# Reading a nanobody interface against a DUF3820 family protein, one substitution at a time

The target is a DUF3820 family protein (possibly one domain of it).

Target sequence: MELHPDPRFLIDLVNARMPYGRFEGSWLTDLPVFYLEWFERQGWPSGKLGQQLATMYEIKINGLTRLLPPLIREHRQSSSGD

Starting nanobody, with residues numbered sequentially along the chain: EVQLVESGGGLVQAGESLRLSCAASGSISSMNVVGWYRQPPGKQREGVAAILGDVLRNYAESVKGRFAISKANAKNTVYLQMNSLRPEDTAVYYCKVLHGIKTYWGQGTQVTVSS

Folding the sequences together gives this model.
């Protein structure tokens, strides 16, 4: 079994927006760490959103956020945010 | 349901190298984020290195240029190559894996660097 993140998952992540709450409509990649920490303490949502939020939390606490701009530039598909 | 087993720790002299392994077992199909952490004696656990995908890596400043994180795709295994070891690198080293929404920690492997 290969130890690679699914490339589709990362592409979907940089294209995902928060569907509800205080930061509804914000890119998940832009969510502040304190909001992600709240989910970490309370429990992540079920399904893909939860996986995406948990991934963003790990990205931020490991200092990987600064590596996302090339993925965003290459793969983010603007629609309503144009 | 994911078990992580670290290996490769030991006692070495300053300036020597060690390679740590973290083998994942169970039903993991991919690792979204993998990190290595360490806990020095009497101190809090601290991040050492992390990898997102195959190529996006970050390191603590204290280990940049000396440590390298990598993955072996066919074996569900992540490595930490530790070169030019120093006494301050002495710690229990842990791997952490994010799979789905859950993080998993290994049991830790002791690295001791004598001067």
């Amino acid at each position: 079994m290969e130890l690679h993140p699914d490339p589709r998952f990362l592409i979907d992540l940089v294209n995902a927006r928060m569907p509800y709450g205080r930061f509804e409509g914000s890119w998940l990649t832009d969510l502040p760490v304190f909001y992600l920490e709240w989910f970490e303490r309370q429990g992540w949502p079920s399904g893909k959103l939860g996986q995406q939020l948990a991934t963003m939390y790990e990205i931020k606490i490991n200092g990987l956020t600064r590596l996302l701009p090339p993925l965003i530039r290459e793969h983010r598909q603007s629609s309503s945010g144009d | 349901e994911v078990q992580l087993v670290e290996s490769g720790g030991g006692l070495v002299q300053a300036g020597e190298s060690l390679r740590l392994s973290c083998a994942a077992s169970g039903s993991i199909s991919s690792m979204n984020v993998v990190g290595w952490y360490r806990q020095p004696p009497g101190k809090q656990r601290e991040g050492v290195a992390a990898i997102l995908g195959d190529v996006l890596r970050n390191y603590a400043e204290s280990v940049k240029g000396r440590f390298a994180i990598s993955k072996a795709n066919a074996k569900n295994t992540v490595y930490l190559q530790m070169n030019s070891l120093r006494p301050e690198d002495t710690a229990v080293y842990y791997c952490k894996v994010l799979h789905g929404i859950k993080t998993y920690w290994g049991q830790g492997t002791q690295v001791t660097v004598s001067s």

Every structure and every binding outcome below was computed, not measured, so each effect should be read as a model's prediction.

## 1. Val33Ala in CDR1

Val33 sat in CDR1 of the nanobody, where its small, branched, nonpolar side chain packed against Glu58 on a helix of the target. Val33Ala kept the position nonpolar but trimmed away most of that side chain.

The substitution was predicted to impair binding severely, so the baseline remained the starting design. The model gave no reliable placement for this variant, so its contacts can't be read. A likely reason is lost bulk: alanine is too small to fill the space valine occupied.

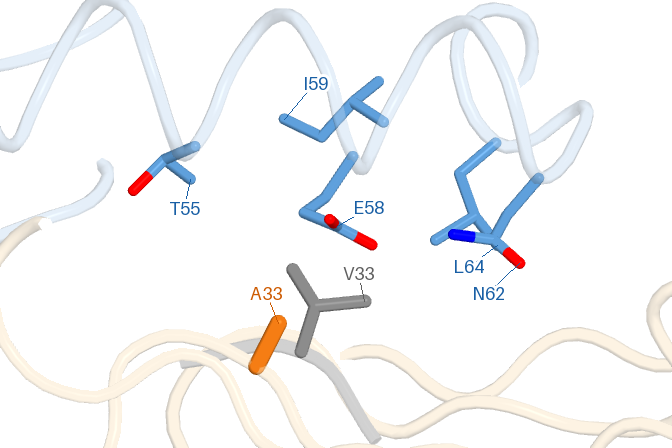
Close-up of Val33Ala with target residues Thr55, Glu58, Ile59, Asn62 and Leu64; the old side chain is gray, the new one orange and the target's residues blue. Only one of the repeated predictions is pictured each time, with dashes for its possible hydrogen bonds; the description keeps to bonds found in a majority of the models.

## 2. Asn58Ile in CDR2

Asn58, in CDR2, did a lot of polar work in the baseline. Its side chain hydrogen-bonded to the backbone of the target's Asn62 and Gly63, and also to the target's Arg66. Asn58Ile swapped this polar amide for a branched hydrocarbon.

The predicted effect was strongly negative, and the substitution was dropped. Again, the modelled complex was too uncertain to show what isoleucine would touch. The probable problem is that isoleucine's side chain cannot form hydrogen bonds, so it had no way to replace those asparagine made.

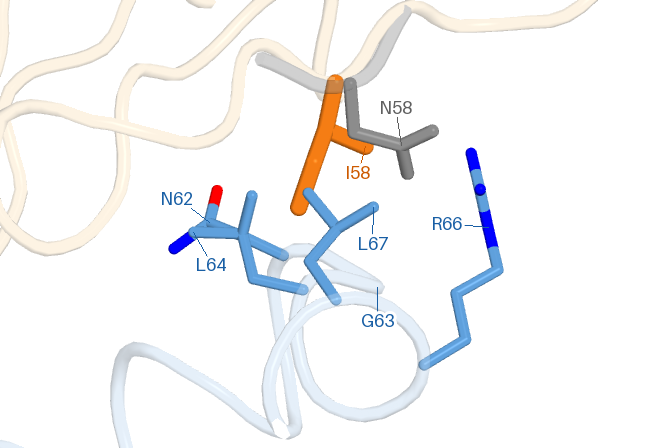
Close-up of Asn58Ile, laid onto the earlier design's pose, with target residues Asn62, Gly63, Leu64, Arg66 and Leu67.

## 3. Val33Asn in CDR1

This variant returned to Val33, still packed against the target's Glu58 in the baseline. Val33Asn brought in a side chain of broadly similar size, but with a polar amide in place of valine's methyl groups.

It was heavily disfavored by the calculation, and the baseline stayed put. No trustworthy pose came out, so there are no new contacts to compare. Since asparagine is not short of bulk as alanine is, its polarity is the more likely fault here.

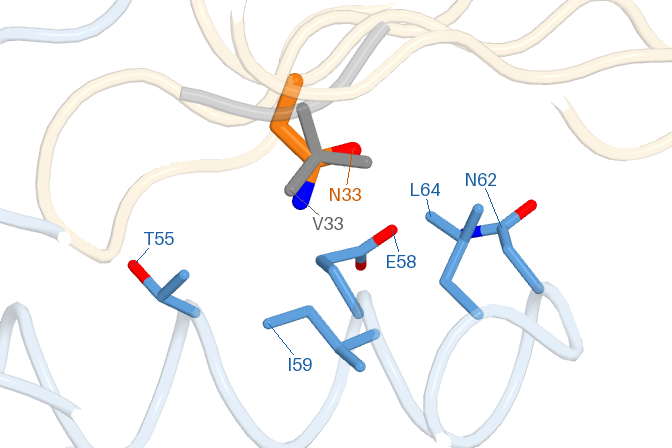
Close-up of Val33Asn, laid onto the earlier design's pose, with target residues Thr55, Glu58, Ile59, Asn62 and Leu64.

## 4. Met31Tyr in CDR1

Met31, near the tip of CDR1, made no steady contact with the target. Met31Tyr replaced its flexible side chain with a larger aromatic one that could, in principle, reach further.

The predicted binding was essentially unchanged, and the substitution was not carried forward. Tyr31 only grazed Pro5, in a loop of the target. So slight a contact probably explains why the extra aromatic surface made no real difference.

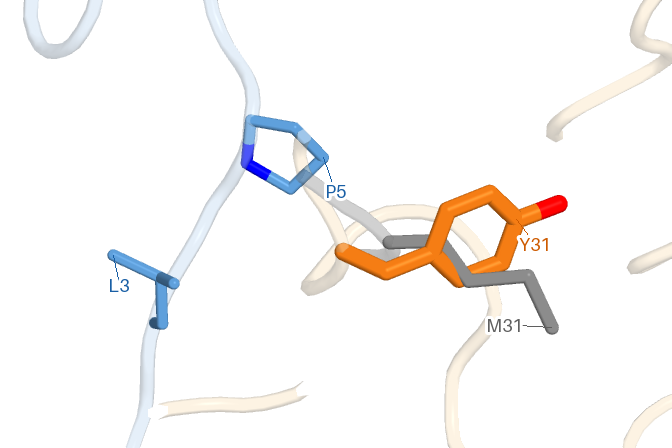
Close-up of Met31Tyr with target residues Leu3 and Pro5.

## 5. Arg57Lys in CDR2

Arg57, in CDR2, lay at the margin of the interface, with only glancing contact to the target's Leu64 and Leu67. Arg57Lys preserved the positive charge while exchanging arginine's broad, flat head group for lysine's simpler amine.

This substitution was predicted to improve binding, so the design carrying Lys57 became the new baseline. Lys57 made the same light contacts with Leu64 and Leu67 as arginine had. The contacts therefore don't explain the gain; all that can be said is that the model preferred lysine here with the charge unchanged.

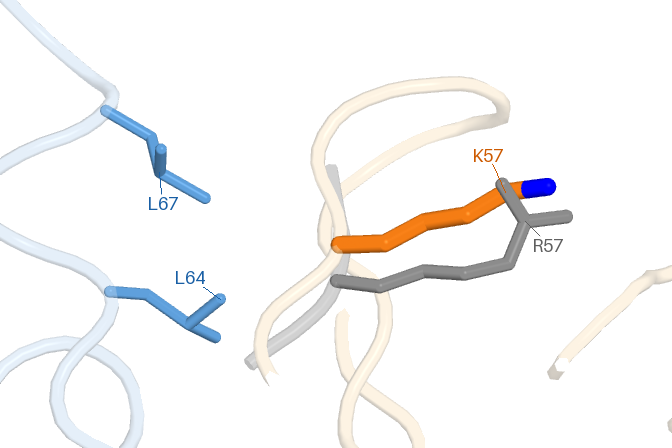
Close-up of Arg57Lys with target residues Leu64 and Leu67.

## 6. Leu56Tyr in CDR2

Leu56, also in CDR2, packed against Leu67 on a target helix, one nonpolar side chain against another. Leu56Tyr offered a larger aromatic ring that also carries a polar hydroxyl.

The modelled interaction became weaker, and leucine was kept. Yet Tyr56 still packed on Leu67 and added contact with the target's Leu71, so a simple tally of neighbors points the wrong way. One possible reason is that tyrosine's hydroxyl suits a leucine-lined surface less well than a purely nonpolar side chain.

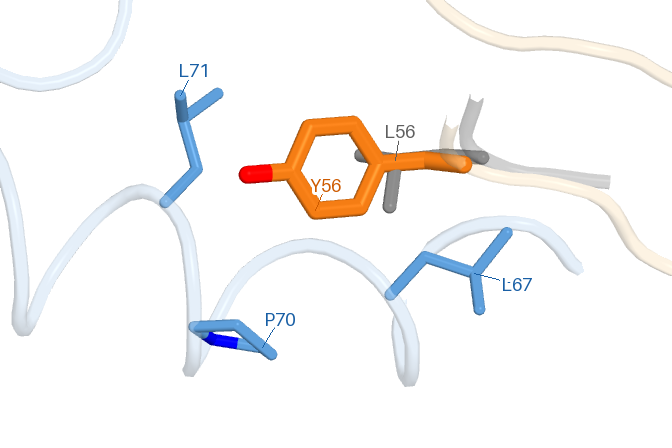
Close-up of Leu56Tyr with target residues Leu67, Pro70 and Leu71.

## 7. Asn32Gln in CDR1

Asn32, in CDR1, packed against Phe9 on a helix of the target. Asn32Gln kept the same amide group but put it on a side chain one carbon longer.

The calculation favored this substitution, and Gln32 joined Lys57 in the new baseline. In the model, Gln32 hydrogen-bonded to the target's Thr55 instead of packing on Phe9. Elsewhere, the binder's Asn58 gained packing against Gly63 and Leu64. The extra length probably helped the amide reach a polar partner, though the changes around Asn58 may have contributed too.

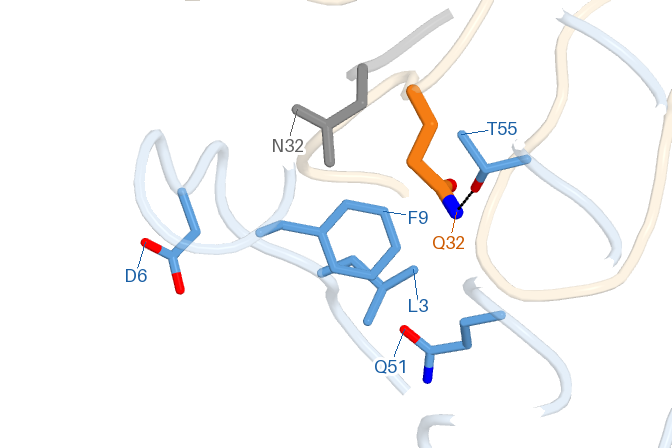
Close-up of Asn32Gln with target residues Leu3, Asp6, Phe9, Gln51 and Thr55.

## 8. Thr103Tyr in CDR3

Thr103, in CDR3, was a small side chain packed on the target's Glu58. Thr103Tyr introduced a much larger aromatic group, which still had a hydroxyl.

Predicted binding fell sharply, and the baseline was left as it was. This happened even though Tyr103 both packed on Glu58 and hydrogen-bonded to it, while Gln32 picked up packing on Phe9. On the other side of the ledger, the binder's Ala50 lost its packing on the target's Leu64. A reasonable inference is that tyrosine was too bulky for this spot, at a cost the new hydrogen bond did not repay.

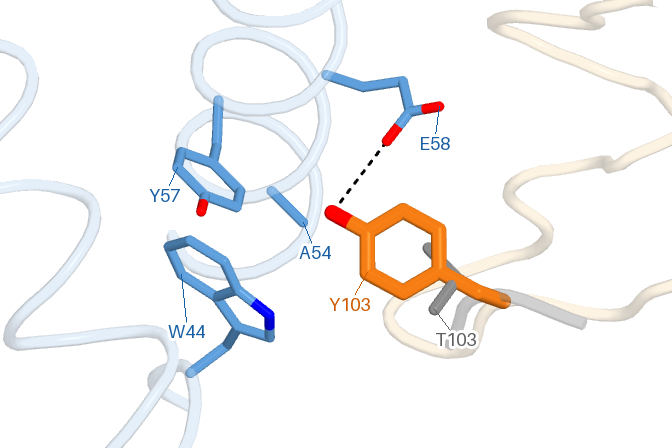
Close-up of Thr103Tyr with target residues Trp44, Ala54, Tyr57 and Glu58.

## 9. Val33Thr in CDR1

Val33 was still packed on the target's Glu58 in the updated baseline. Val33Thr was a subtle test: threonine is close to valine in size and shape, but has a hydroxyl where valine has a methyl.

The predicted effect was nonetheless strongly negative, so valine stayed. Thr33 kept the packing on Glu58, and Gln32 gained contact with Phe9, while Asn58 lost its packing on Gly63. With size nearly matched, the added polarity is the likeliest culprit, which also agrees with the asparagine result at this position.

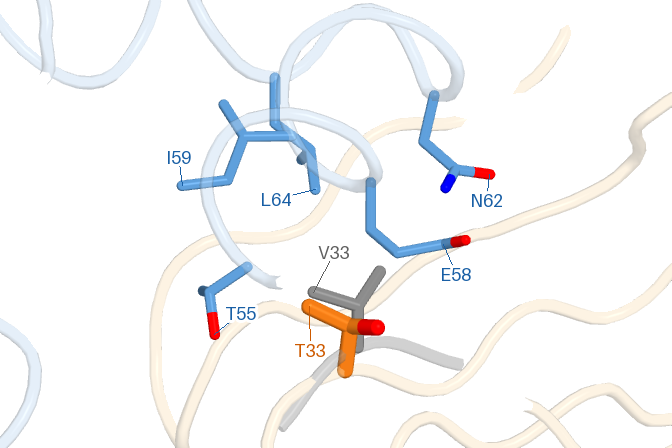
Close-up of Val33Thr with target residues Thr55, Glu58, Ile59, Asn62 and Leu64.

## 10. Ile101Leu in CDR3

Ile101, in CDR3, packed on three target residues: Trp44 in a loop, and Gly50 and Gln51 in a helix. Ile101Leu retained both the size and the nonpolar character, moving only the point where the side chain branches.

The variant was predicted to bind less well, and it was not adopted. Leu101 packed on the same three residues, so the listed contacts offer no explanation. The difference in side-chain shape is the only obvious candidate.

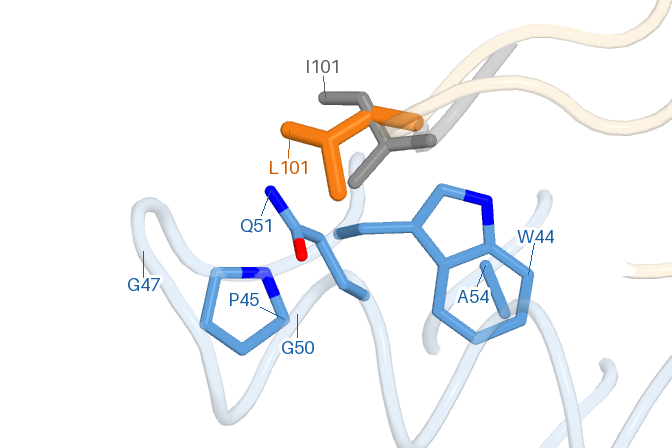
Close-up of Ile101Leu with target residues Trp44, Pro45, Gly47, Gly50, Gln51 and Ala54.

## 11. Lys96Pro in CDR3

Lys96, in CDR3, formed a salt bridge with the target's Glu58, pairing a positive charge with a negative one. Lys96Pro removed that charge and put in a compact, rigid residue.

The calculation disfavored this strongly, and lysine was retained. No dependable pose was produced, so any replacement contacts are unknown. Loss of the charge opposite Glu58 is a likely cause, although proline's rigidity could also have disturbed the loop.

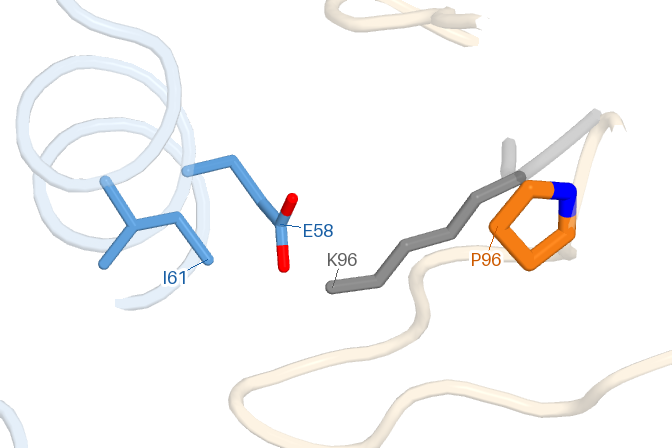
Close-up of Lys96Pro, laid onto the earlier design's pose, with target residues Glu58 and Ile61.

## 12. Thr103His in CDR3

Thr103 still packed on the target's Glu58 in the baseline. Thr103His supplied a ring smaller than tyrosine's but clearly larger than threonine's side chain, with nitrogens able to take part in hydrogen bonds.

Binding was predicted to be much poorer, so the baseline did not change. His103 did hydrogen-bond to Glu58, and Gln32 gained packing on Phe9. As with tyrosine, an added polar contact came with a large predicted loss, which fits the idea that an aromatic ring is too big here.

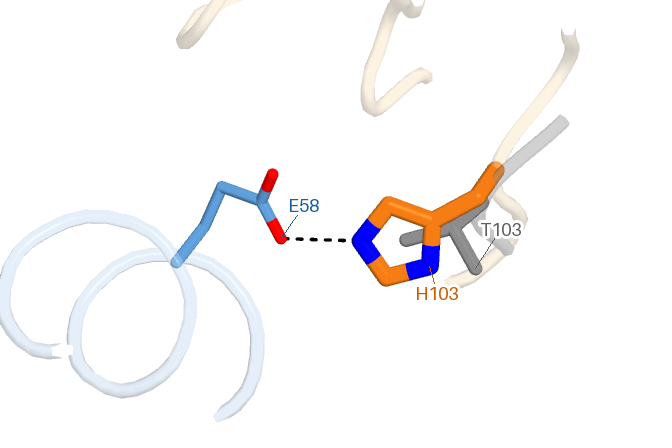
Close-up of Thr103His with target residue Glu58.

## 13. Leu98Thr in CDR3

Leu98, in CDR3, packed on a run of helical target residues: Ala54, Thr55 and Glu58. Leu98Thr put a shorter, more polar side chain in its place.

The modelled interaction became far weaker, and the substitution was rejected. Thr98 touched only Glu58. The disturbance also spread: Gln32 exchanged its hydrogen bond to Thr55 for packing on Phe9, and Asn58 lost its packing on Gly63 and Leu64. Threonine was probably too short and too polar to cover the surface leucine had covered.

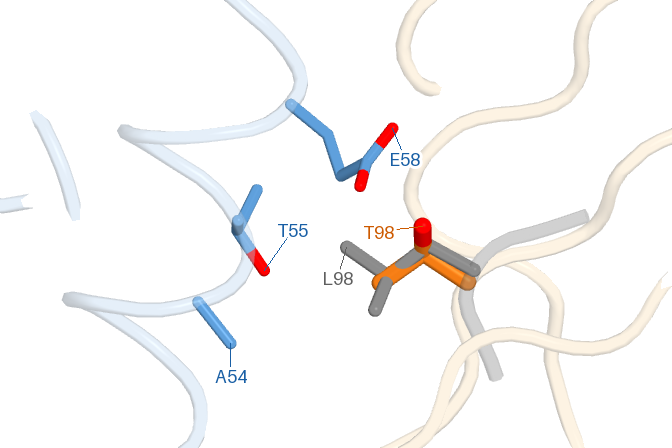
Close-up of Leu98Thr with target residues Ala54, Thr55 and Glu58.

## 14. Gln32Glu in CDR1

Gln32, which had entered the baseline earlier, hydrogen-bonded to the target's Thr55. Gln32Glu held the length nearly constant but replaced the neutral amide with a negatively charged carboxylate.

This was predicted to impair binding badly, and glutamine stayed. Glu32 packed on Phe9 and no longer hydrogen-bonded to Thr55. The original Asn32 had also packed on Phe9 without that hydrogen bond, at a smaller predicted disadvantage to glutamine, so the negative charge itself was probably unwelcome.

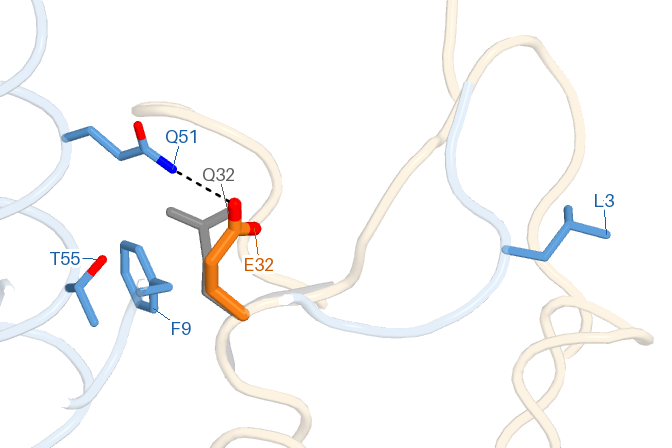
Close-up of Gln32Glu with target residues Leu3, Phe9, Gln51 and Thr55.

## 15. Lys96Ile in CDR3

Lys96 continued to form its salt bridge with the target's Glu58. Lys96Ile removed the charge, as proline had, but with a bulkier nonpolar side chain and without proline's rigid ring.

Predicted binding again dropped steeply, leaving the baseline intact. The model could not settle on a credible pose, so no contacts can be compared. Because proline and isoleucine share little beyond lacking a charge, the missing partner for Glu58 is the simplest explanation for both results.

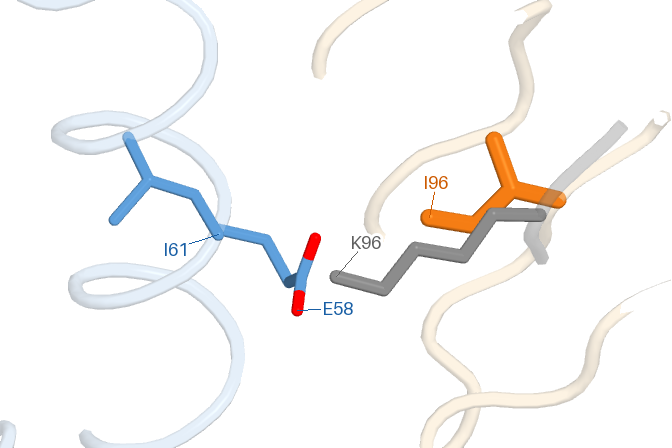
Close-up of Lys96Ile, laid onto the earlier design's pose, with target residues Glu58 and Ile61.

## 16. Asn58Glu in CDR2

By this point Asn58 hydrogen-bonded to the backbone of the target's Asn62 and Gly63 and to Arg66, and packed on Gly63 and Leu64. Asn58Glu kept the position polar, but gave it a slightly longer side chain with a negative charge.

The substitution was predicted to improve binding, and it was carried into the baseline. Glu58 of the binder formed a salt bridge with the target's Arg66 and kept its packing on Leu64, while the hydrogen bonds to the Asn62 and Gly63 backbone disappeared. Gln32 gained packing on Phe9, but Ala50 lost contact with Asn62, and Thr103 lost contact with the target's Glu58. The opposite charge facing Arg66 probably outweighed those losses.

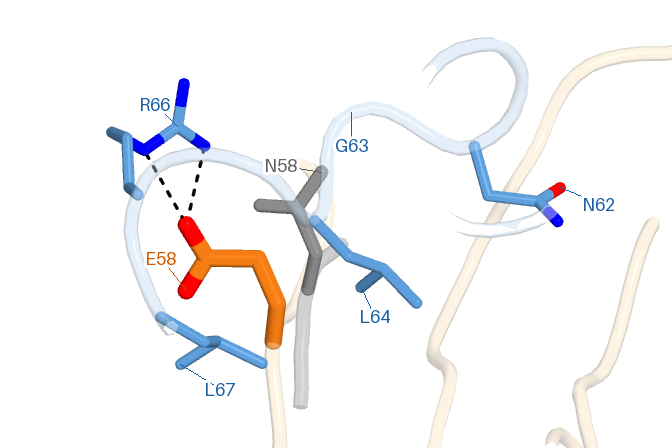
Close-up of Asn58Glu with target residues Asn62, Gly63, Leu64, Arg66 and Leu67.

## The final design

The best design overall combined Arg57Lys, Asn32Gln and Asn58Glu. It was predicted to bind far better than the starting nanobody, with moderate confidence in its modelled interface.

Final sequence: EVQLVESGGGLVQAGESLRLSCAASGSISSMQVVGWYRQPPGKQREGVAAILGDVLKEYAESVKGRFAISKANAKNTVYLQMNSLRPEDTAVYYCKVLHGIKTYWGQGTQVTVSS

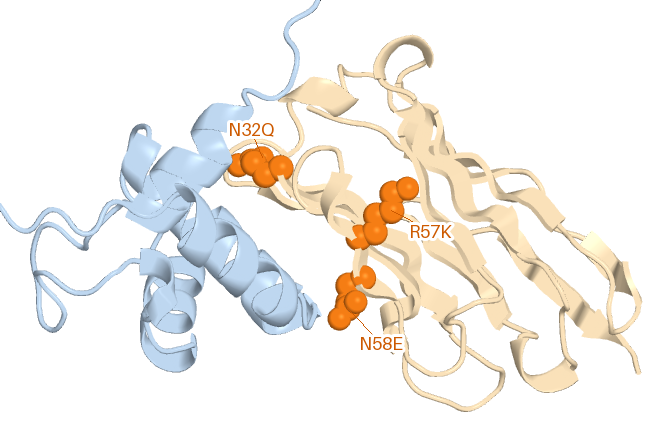
The whole final complex, with the target in pale blue, the binder in pale orange, and the side chains that differ from the start shown as orange spheres.

## What this target wants from a binder

The predictions favor matching charges on the target's helices. Lys96 should stay positive opposite the target's Glu58, since both uncharged replacements were heavily disfavored. At position 58, a negative side chain facing the target's Arg66 was preferred to neutral asparagine, and nonpolar isoleucine fared badly.

Between those charges, the predictions favor snug nonpolar side chains. Position 33 called for valine: alanine was probably too small, and asparagine and threonine too polar. Leucine was preferred to threonine at position 98, isoleucine to leucine at 101, and leucine to tyrosine at 56. Position 103 favored small threonine over tyrosine or histidine, even though both rings hydrogen-bonded to the target's Glu58.

At position 32, the best choice was a neutral amide long enough to reach the target's Thr55; a negative charge there was strongly disfavored. Lysine was preferred to arginine at position 57, for reasons the contacts don't reveal, and tyrosine at position 31 brought no clear benefit.

What the predictions advise against, then, is removing the charge at 96, adding polarity at 33, placing large rings at 103, and counting contacts as proof of improvement. Several disfavored variants kept their contacts or even gained some.